User: The target is methenyltetrahydrofolate cyclohydrolase from Clostridium ljungdahlii.

Target sequence: MCKKDFLNFMEKDTDAFLSLMKAYKMPKKTEEEIKVRKEAIKKGNENAQNIPFEVAKSAYKLYSYIAIAVNYGNKNAISDAGVAASLTETAIEGALLNVKINIQGIKDEVYKKKMTDECSKLLKKSTDKKKEIMEIIEVKLK

Starting binder: SRRRERLTRAVKEALEKAGMDPERAQRLGERFAELFGDYLSPGQAALIAALAYVFYRLFKRLEESQ

Co-folded model of the target and the binder:
């Protein structure tokens, strides 16, 4: 993963880094599609809580860039990788808190349970990955 | 909106400080604000700007070390 891919991720509004308003920004080709989009948004308490979860999933992919920097970077890049790992974990935690807040208004208890479990799993993966990166950084800074 | 304008400016200024040219930084700032400007608290918006700064700087430094 290189500089070009990271910048394309940030600019192309894909499923990476910060891309996740696709449910809100469905292509508007006809007036019928516009009406369907408005109806989906009106019913979309479930869609609204999914947006922060997709942000967290996309942010998790940022750890792959950080791993490259840890493995191949000089000392200056390694310290920046540590800062990036901590900021990434914080961003994931913040997005997952928004998911938990958003699902409080949902009546479907099976769905709420599923989303809560998915948030816990992703947070665990993120915390573990951040720890792994920080341990490698400590070894390399000796 | 006012939130969107703040996020655009925060991300643009962070990316410029990290060395990105102003037009690209403006475009990315507008993209971030379009996607997230109405969904983020002020603290989360500041975090996004900091993340953009650090990743762009990290990427530039990684390019230099290769």
């Amino acid at each position: 993963m290189c500089k070009k891919d990271f910048l394309n991720f940030m600019e192309k509004d894909t499923d990476a880094f910060l891309s996740l308003m696709k449910a809100y920004k469905m292509p508007k080709k006809t007036e019928e599609e516009i009406k369907v989009r408005k109806e989906a948004i009106k019913k979309g308490n479930e869609n609204a809580q999914n947006i922060p979860f997709e942000v967290a999933k996309s942010a998790y992919k940022l750890y792959s860039y950080i791993a490259i920097a840890v493995n191949y970077g000089n000392k200056n890049a390694i310290s920046d990788a540590g800062v990036a790992a901590s900021l990434t974990e914080t961003a994931i935690e913040g997005a997952l808190l928004n998911v938990k807040i958003n699902i409080q208004g949902i009546k479907d208890e099976v769905y709420k349970k599923k989303m809560t479990d998915e948030c816990s799993k992703l947070l665990k993966k993120s915390t573990d990955k951040k720890k792994e990166i920080m341990e490698i950084i400590e070894v390399k800074l000796k | 909106s006012r939130r969107r304008e703040r996020l655009t400016r925060a991300v643009k200024e962070a990316l410029e400080k990290a060395g990105m040219d102003p037009e690209r930084a403006q475009r990315l700032g507008e993209r971030f604000a379009e996607l997230f400007g109405d969904y983020l608290s002020p603290g989360q918006a500041a975090l996004i700007a900091a993340l953009a700064y650090v990743f762009y700087r990290l990427f530039k430094r990684l390019e230099e070390s290769q």

All structures and binding outcomes here are computed predictions, not measurements.

What does L51D do? Binder L51 rests against target F17 and L87.

Expert: It underperforms the start by a wide margin in silico, with no reliable placement on the target. Burying a charge among hydrophobic side chains is probably too costly.

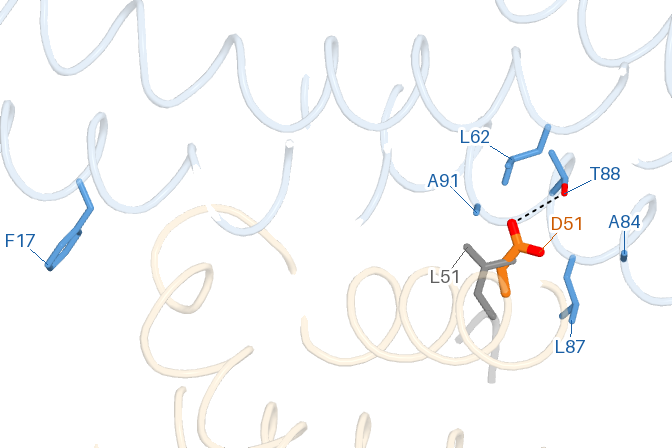
L51D near target F17 and L87, with the old side chain gray, the new one orange and target residues blue. Dashes in these pictures mark polar contacts in a single prediction; the text counts only contacts that most of the models share.

User: And F36Y/F59K? Binder F36 touches target L18, while F59 has no lasting contact.

Expert: This mutant outperforms the start in silico and becomes the best design so far. The binder shifts, Y36 hydrogen-bonds to the backbone of target M21, and K59 grazes target M10. The added hydroxyl may help, though neither replacement is tested alone.

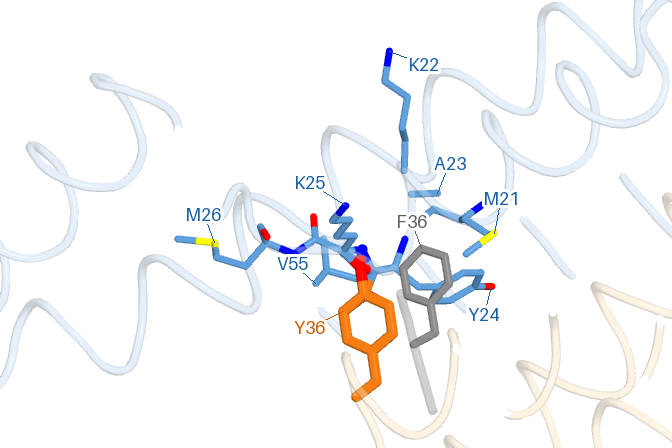
F36Y near target M21 and K22.

User: What about F32Y, where the phenylalanine lies against target F17?

Expert: It strongly outperforms the best design so far in silico and is kept. Y32 has no steady contact, but the binder moves, bringing its Y36 against target K22, with a hydrogen bond, and its Y39 against target K25. The benefit may come through this repositioning.

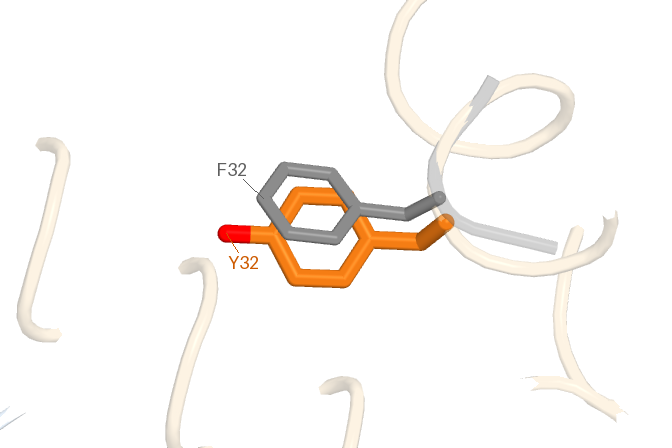
F32Y, with the old binder overlaid on the new pose.

User: Binder L35 has no steady partner on the target. How does L35R fare?

Expert: In silico it underperforms badly. R35 finds no partner either, and the binder shifts, losing the hydrogen bond from Y36 to target K22 and contacts with target K25 and M26. An unpaired positive charge near target lysines may be unfavorable in this pose.

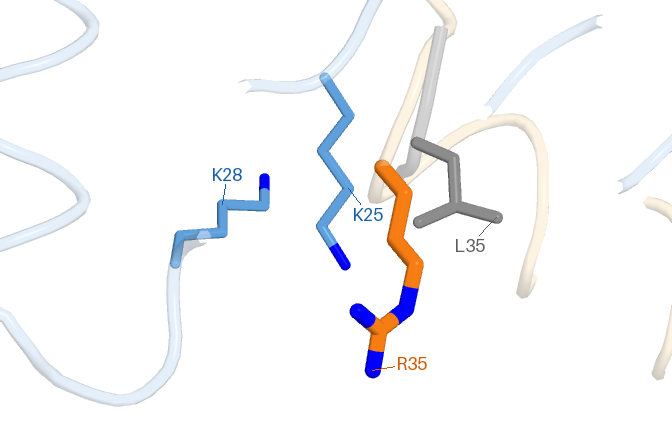
L35R near target K25 and K28, with the old binder overlaid.

User: What happens with E64S? The glutamate only brushes target K3.

Expert: The mutant heavily underperforms in silico. S64 makes no stable contact, and the binder's Y36 and L40 let go of target K22 and K25. Lost charge attraction might contribute, but so faint a contact hardly explains the drop.

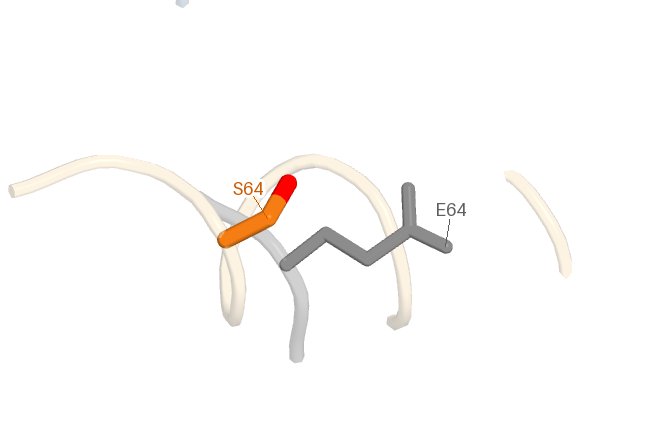
E64S, with no target residue close enough to draw.

User: How about A52F/F55M? Binder A52 touches target L18, and F55 touches target T14, L62, I66 and A84.

Expert: The pair outperforms the best design so far in silico and carries forward. F52 meets target F17, while M55 retains target L62 and I66. In the shifted pose, binder Y36 settles on target I51 and V55, and binder Y39 leaves target K25 and M26 for I51. Together, the new ring and flexible methionine may fit this hydrophobic surface better.

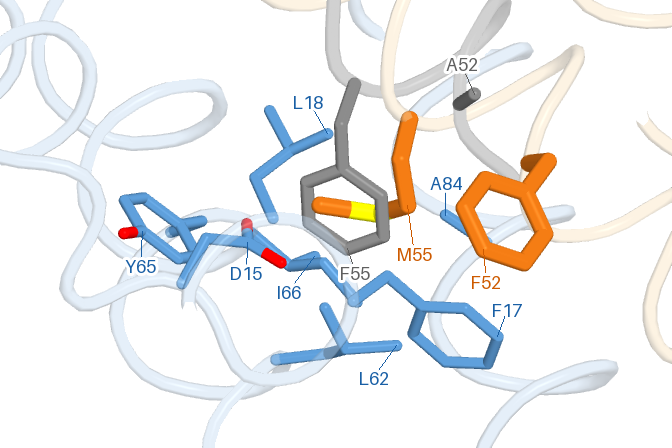
A52F/F55M near target F17, L62 and I66.

User: Binder R31 just skims target A23 and Y24. What does R31Y do?

Expert: It underperforms in silico. Y31 makes no lasting contact, so the ring apparently offers nothing in exchange for the long, charged arginine.

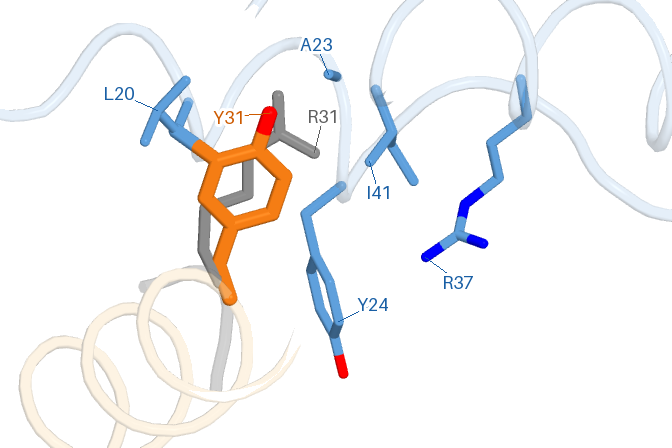
R31Y near target A23 and Y24.

User: And Y39E/L62I? Binder Y39 lies on target I51 and P52, with a backbone hydrogen bond to target N98. Binder L62 touches target F6 and Y72.

Expert: This mutant underperforms severely in silico. The pose changes, putting E39 by target Y24 and K25, and I62 by target K3, F6, L7 and A69. Binder Y36 loses target I51 and V55. Glutamate probably suits that nonpolar patch poorly, though I62 may share the blame.

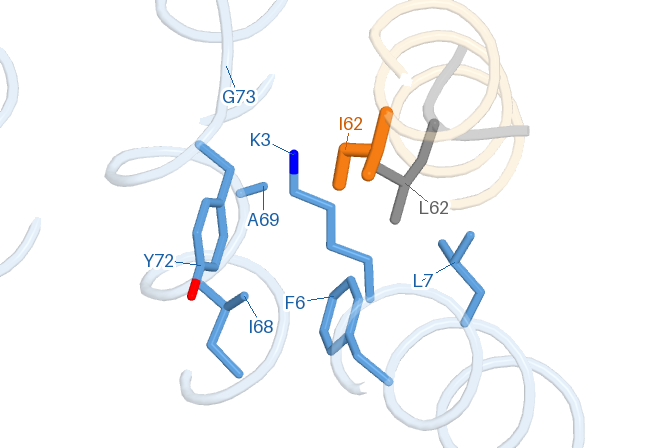
L62I near target F6, L7 and A69.

User: What about L51F/K59R/Q66I? The old residues touch target L62 and L87, target M10, and target L7, respectively.

Expert: It greatly underperforms in silico, and no dependable pose emerges. A rigid ring at binder position 51 may crowd the core, but the replacements cannot be separated.

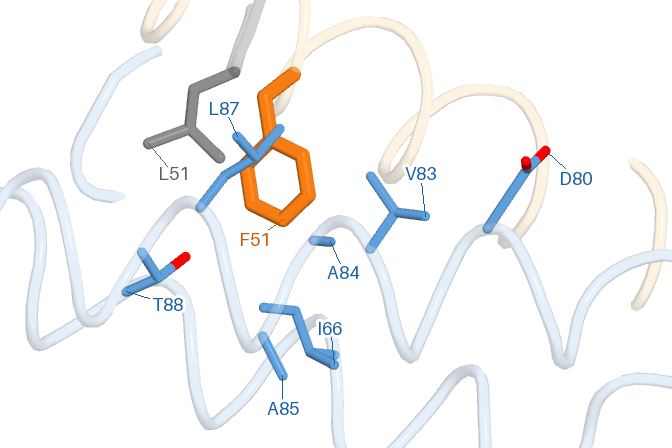
L51F overlaid on the earlier pose, near target A84 and L87.

User: How does F52T/M55L do? Binder F52 contacts target F17, and M55 contacts target L62 and I66.

Expert: In silico it underperforms by a long way, without a convincing bound arrangement. Threonine gives up the aromatic surface, and branched leucine may fit less readily than methionine. Either could be responsible.

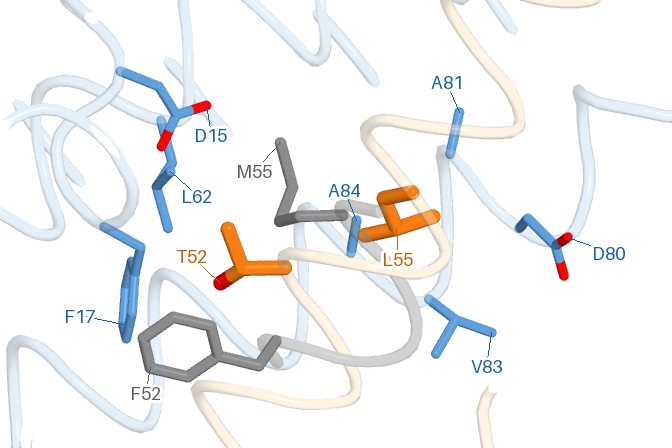
F52T/M55L overlaid on the earlier pose, near target F17 and L62.

User: Binder Q66 sits against target L7. What does Q66M change?

Expert: It performs about equally in silico and is not kept. The pose shifts and M66 touches target K3 as well as L7, but packing at the binder's tip seems to matter little.

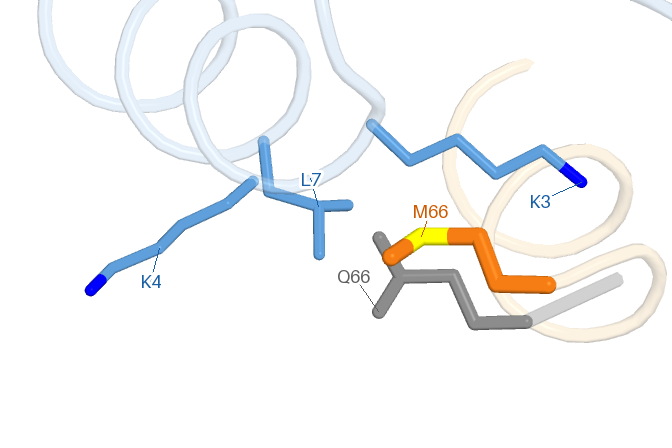
Q66M near target K3 and L7.

User: And Q26E/L28M? Binder Q26 has no steady contact, while L28 leans on target L18 and M21.

Expert: The mutant sharply underperforms in silico. Neither new residue holds the target, and the binder moves, taking its Y36 and Y39 off target I51. Losing the leucine's packing may matter, as may the added charge.

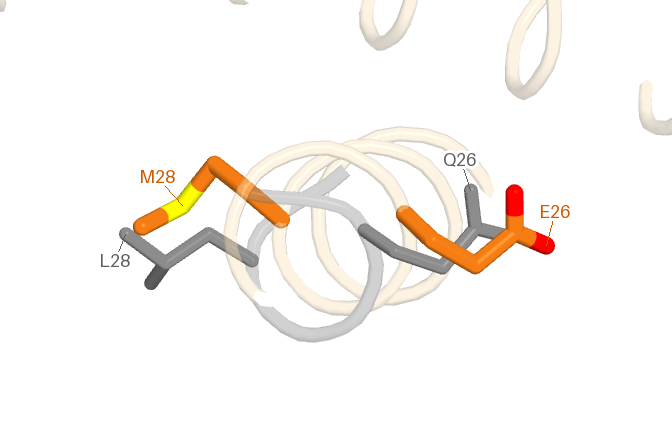
Q26E/L28M, with the old binder overlaid on the new pose.

User: What about M55N/L58N/Q66D? Binder M55 touches target L62 and I66, L58 touches target A69, D80 and A81, and Q66 touches target L7.

Expert: It underperforms drastically in silico, with no trustworthy pose. The likeliest cause is putting polar amides against a largely hydrophobic surface, although D66 could contribute.

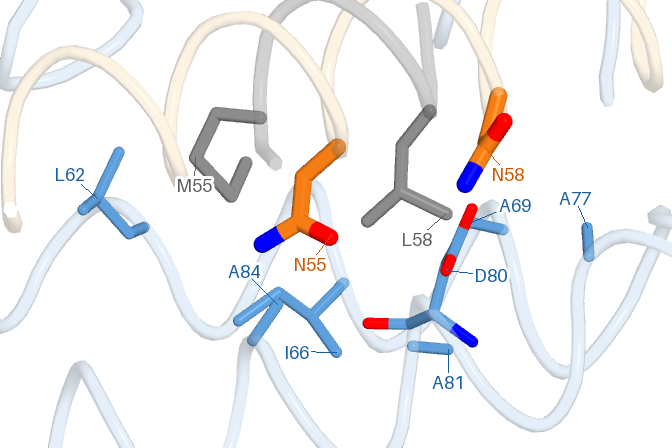
M55N/L58N overlaid on the earlier pose, near target L62, I66 and A69.

User: How does I48T/V54W fare? Binder I48 grazes target A91, and V54 sits on target D80 and A84.

Expert: This pair also underperforms by a large margin in silico. T48 has no steady contact, W54 reaches target D80, V83 and L87, and binder L47 loses target L87 as the pose shifts. Tryptophan may be too bulky here, though its effect is not isolated.

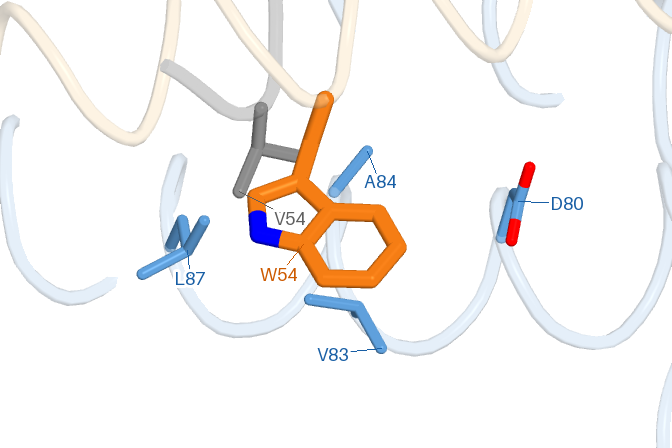
V54W near target D80, V83 and L87.

User: And E34G/S65D? Binder E34 has no stable contact, and S65 makes a backbone hydrogen bond with target K3.

Expert: The result is roughly a tie in silico, so the best design so far stays. G34 remains unengaged, and in a shifted pose D65 hydrogen-bonds to target N74. Trading one peripheral hydrogen bond for another may simply balance out.

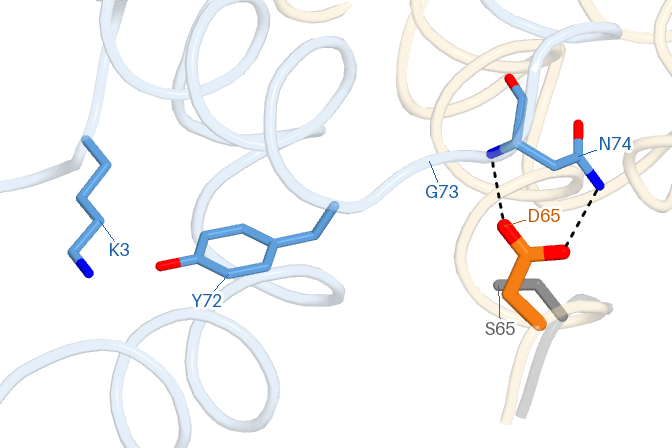
S65D near target K3 and N74.

User: What does L28M/L47W do? Binder L28 touches target L18 and M21, and L47 touches target L87, T90 and A91.

Expert: It underperforms steeply in silico. M28 loses its contacts, W47 keeps only target T90 and A91, and binder Y36 and Y39 slip off target I51. The large ring may fit poorly, but both mutants containing L28M lose the same patch, which casts suspicion on that replacement too.

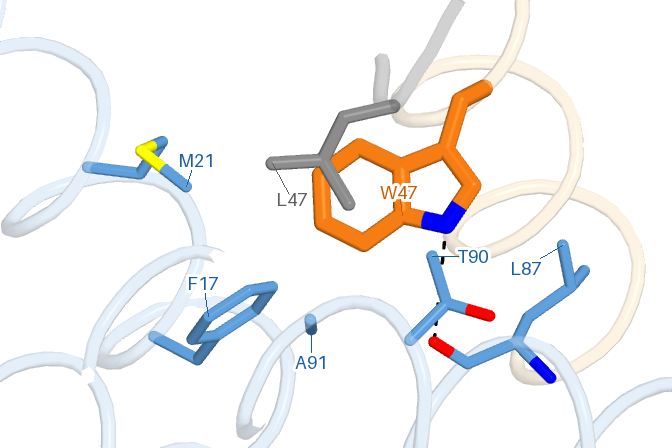
L47W near target L87, T90 and A91, with the old binder overlaid.

User: How about L35R/R61S/Q66H? Binder L35 brushes target I51, and Q66 touches target L7. Binder R61 contacts target N76 and A77, hydrogen-bonds to the N76 backbone and forms a salt bridge with target D80.

Expert: This mutant outperforms the best design so far in silico and replaces it. R35 forms a salt bridge with target E54, S61 hydrogen-bonds to target N74, and H66 has no steady contact. The pose shifts, bringing binder L28 and Y32 onto target A16 and letting binder R31 hydrogen-bond to target S19. Unlike in the earlier L35R mutant, the arginine has an acidic partner, which may explain the difference, though credit belongs to the trio.

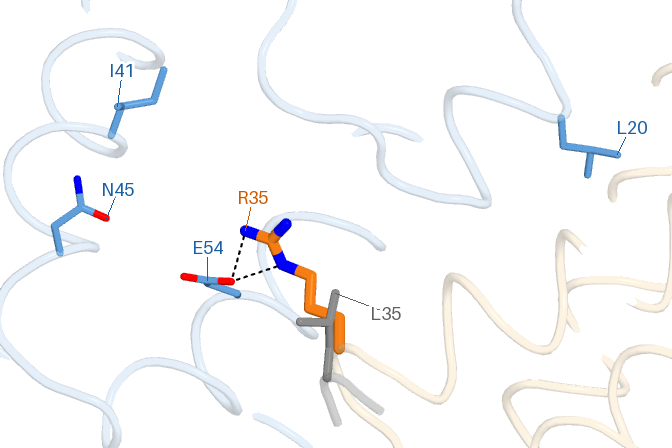
L35R near target E54.

User: Which design is best overall, and what does this target want?

Expert: The best carries F32Y/L35R/F36Y/A52F/F55M/F59K/R61S/Q66H. It far outperforms the start in silico, and its interface is confidently predicted.

Final sequence: SRRRERLTRAVKEALEKAGMDPERAQRLGERYAERYGDYLSPGQAALIAALFYVMYRLKKSLEESH

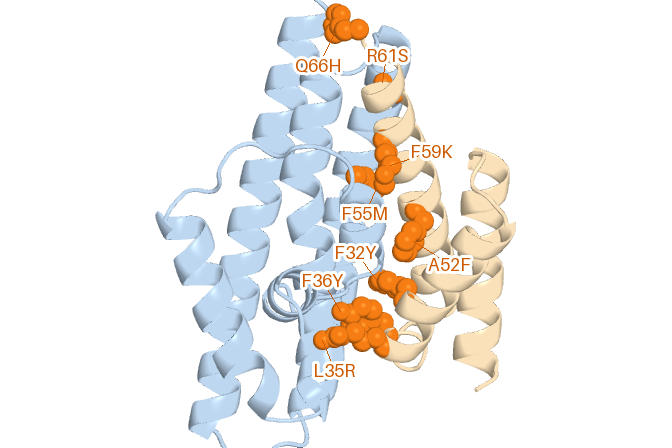
The final complex, with the target pale blue, the binder pale orange and changed side chains as orange spheres.

The predictions favor a hydrophobic core on the binder's third helix. Medium or small aliphatic residues at binder positions 47, 51, 54, 58 and 62 cover a surface including target L62, I66, A69, A84, L87 and A91. Binder F52 supplies a ring against target F17, beside a flexible M55. Tyrosines at binder positions 32, 36 and 39 extend the interface over target A16, F17, I51, P52 and V55.

Around this core, the predictions favor polar groups with partners: binder R35 with target E54, binder R57 with target D80, binder Q44 with target N98, and binder S61 with target N74.

They disfavor charge at binder position 51 and, less certainly because replacements come in groups, polar residues at 52, 55 and 58, bulky rings at 47, 51 and 54, and methionine at 28. Even residues with little target contact, such as binder E64, can matter to the predicted binding.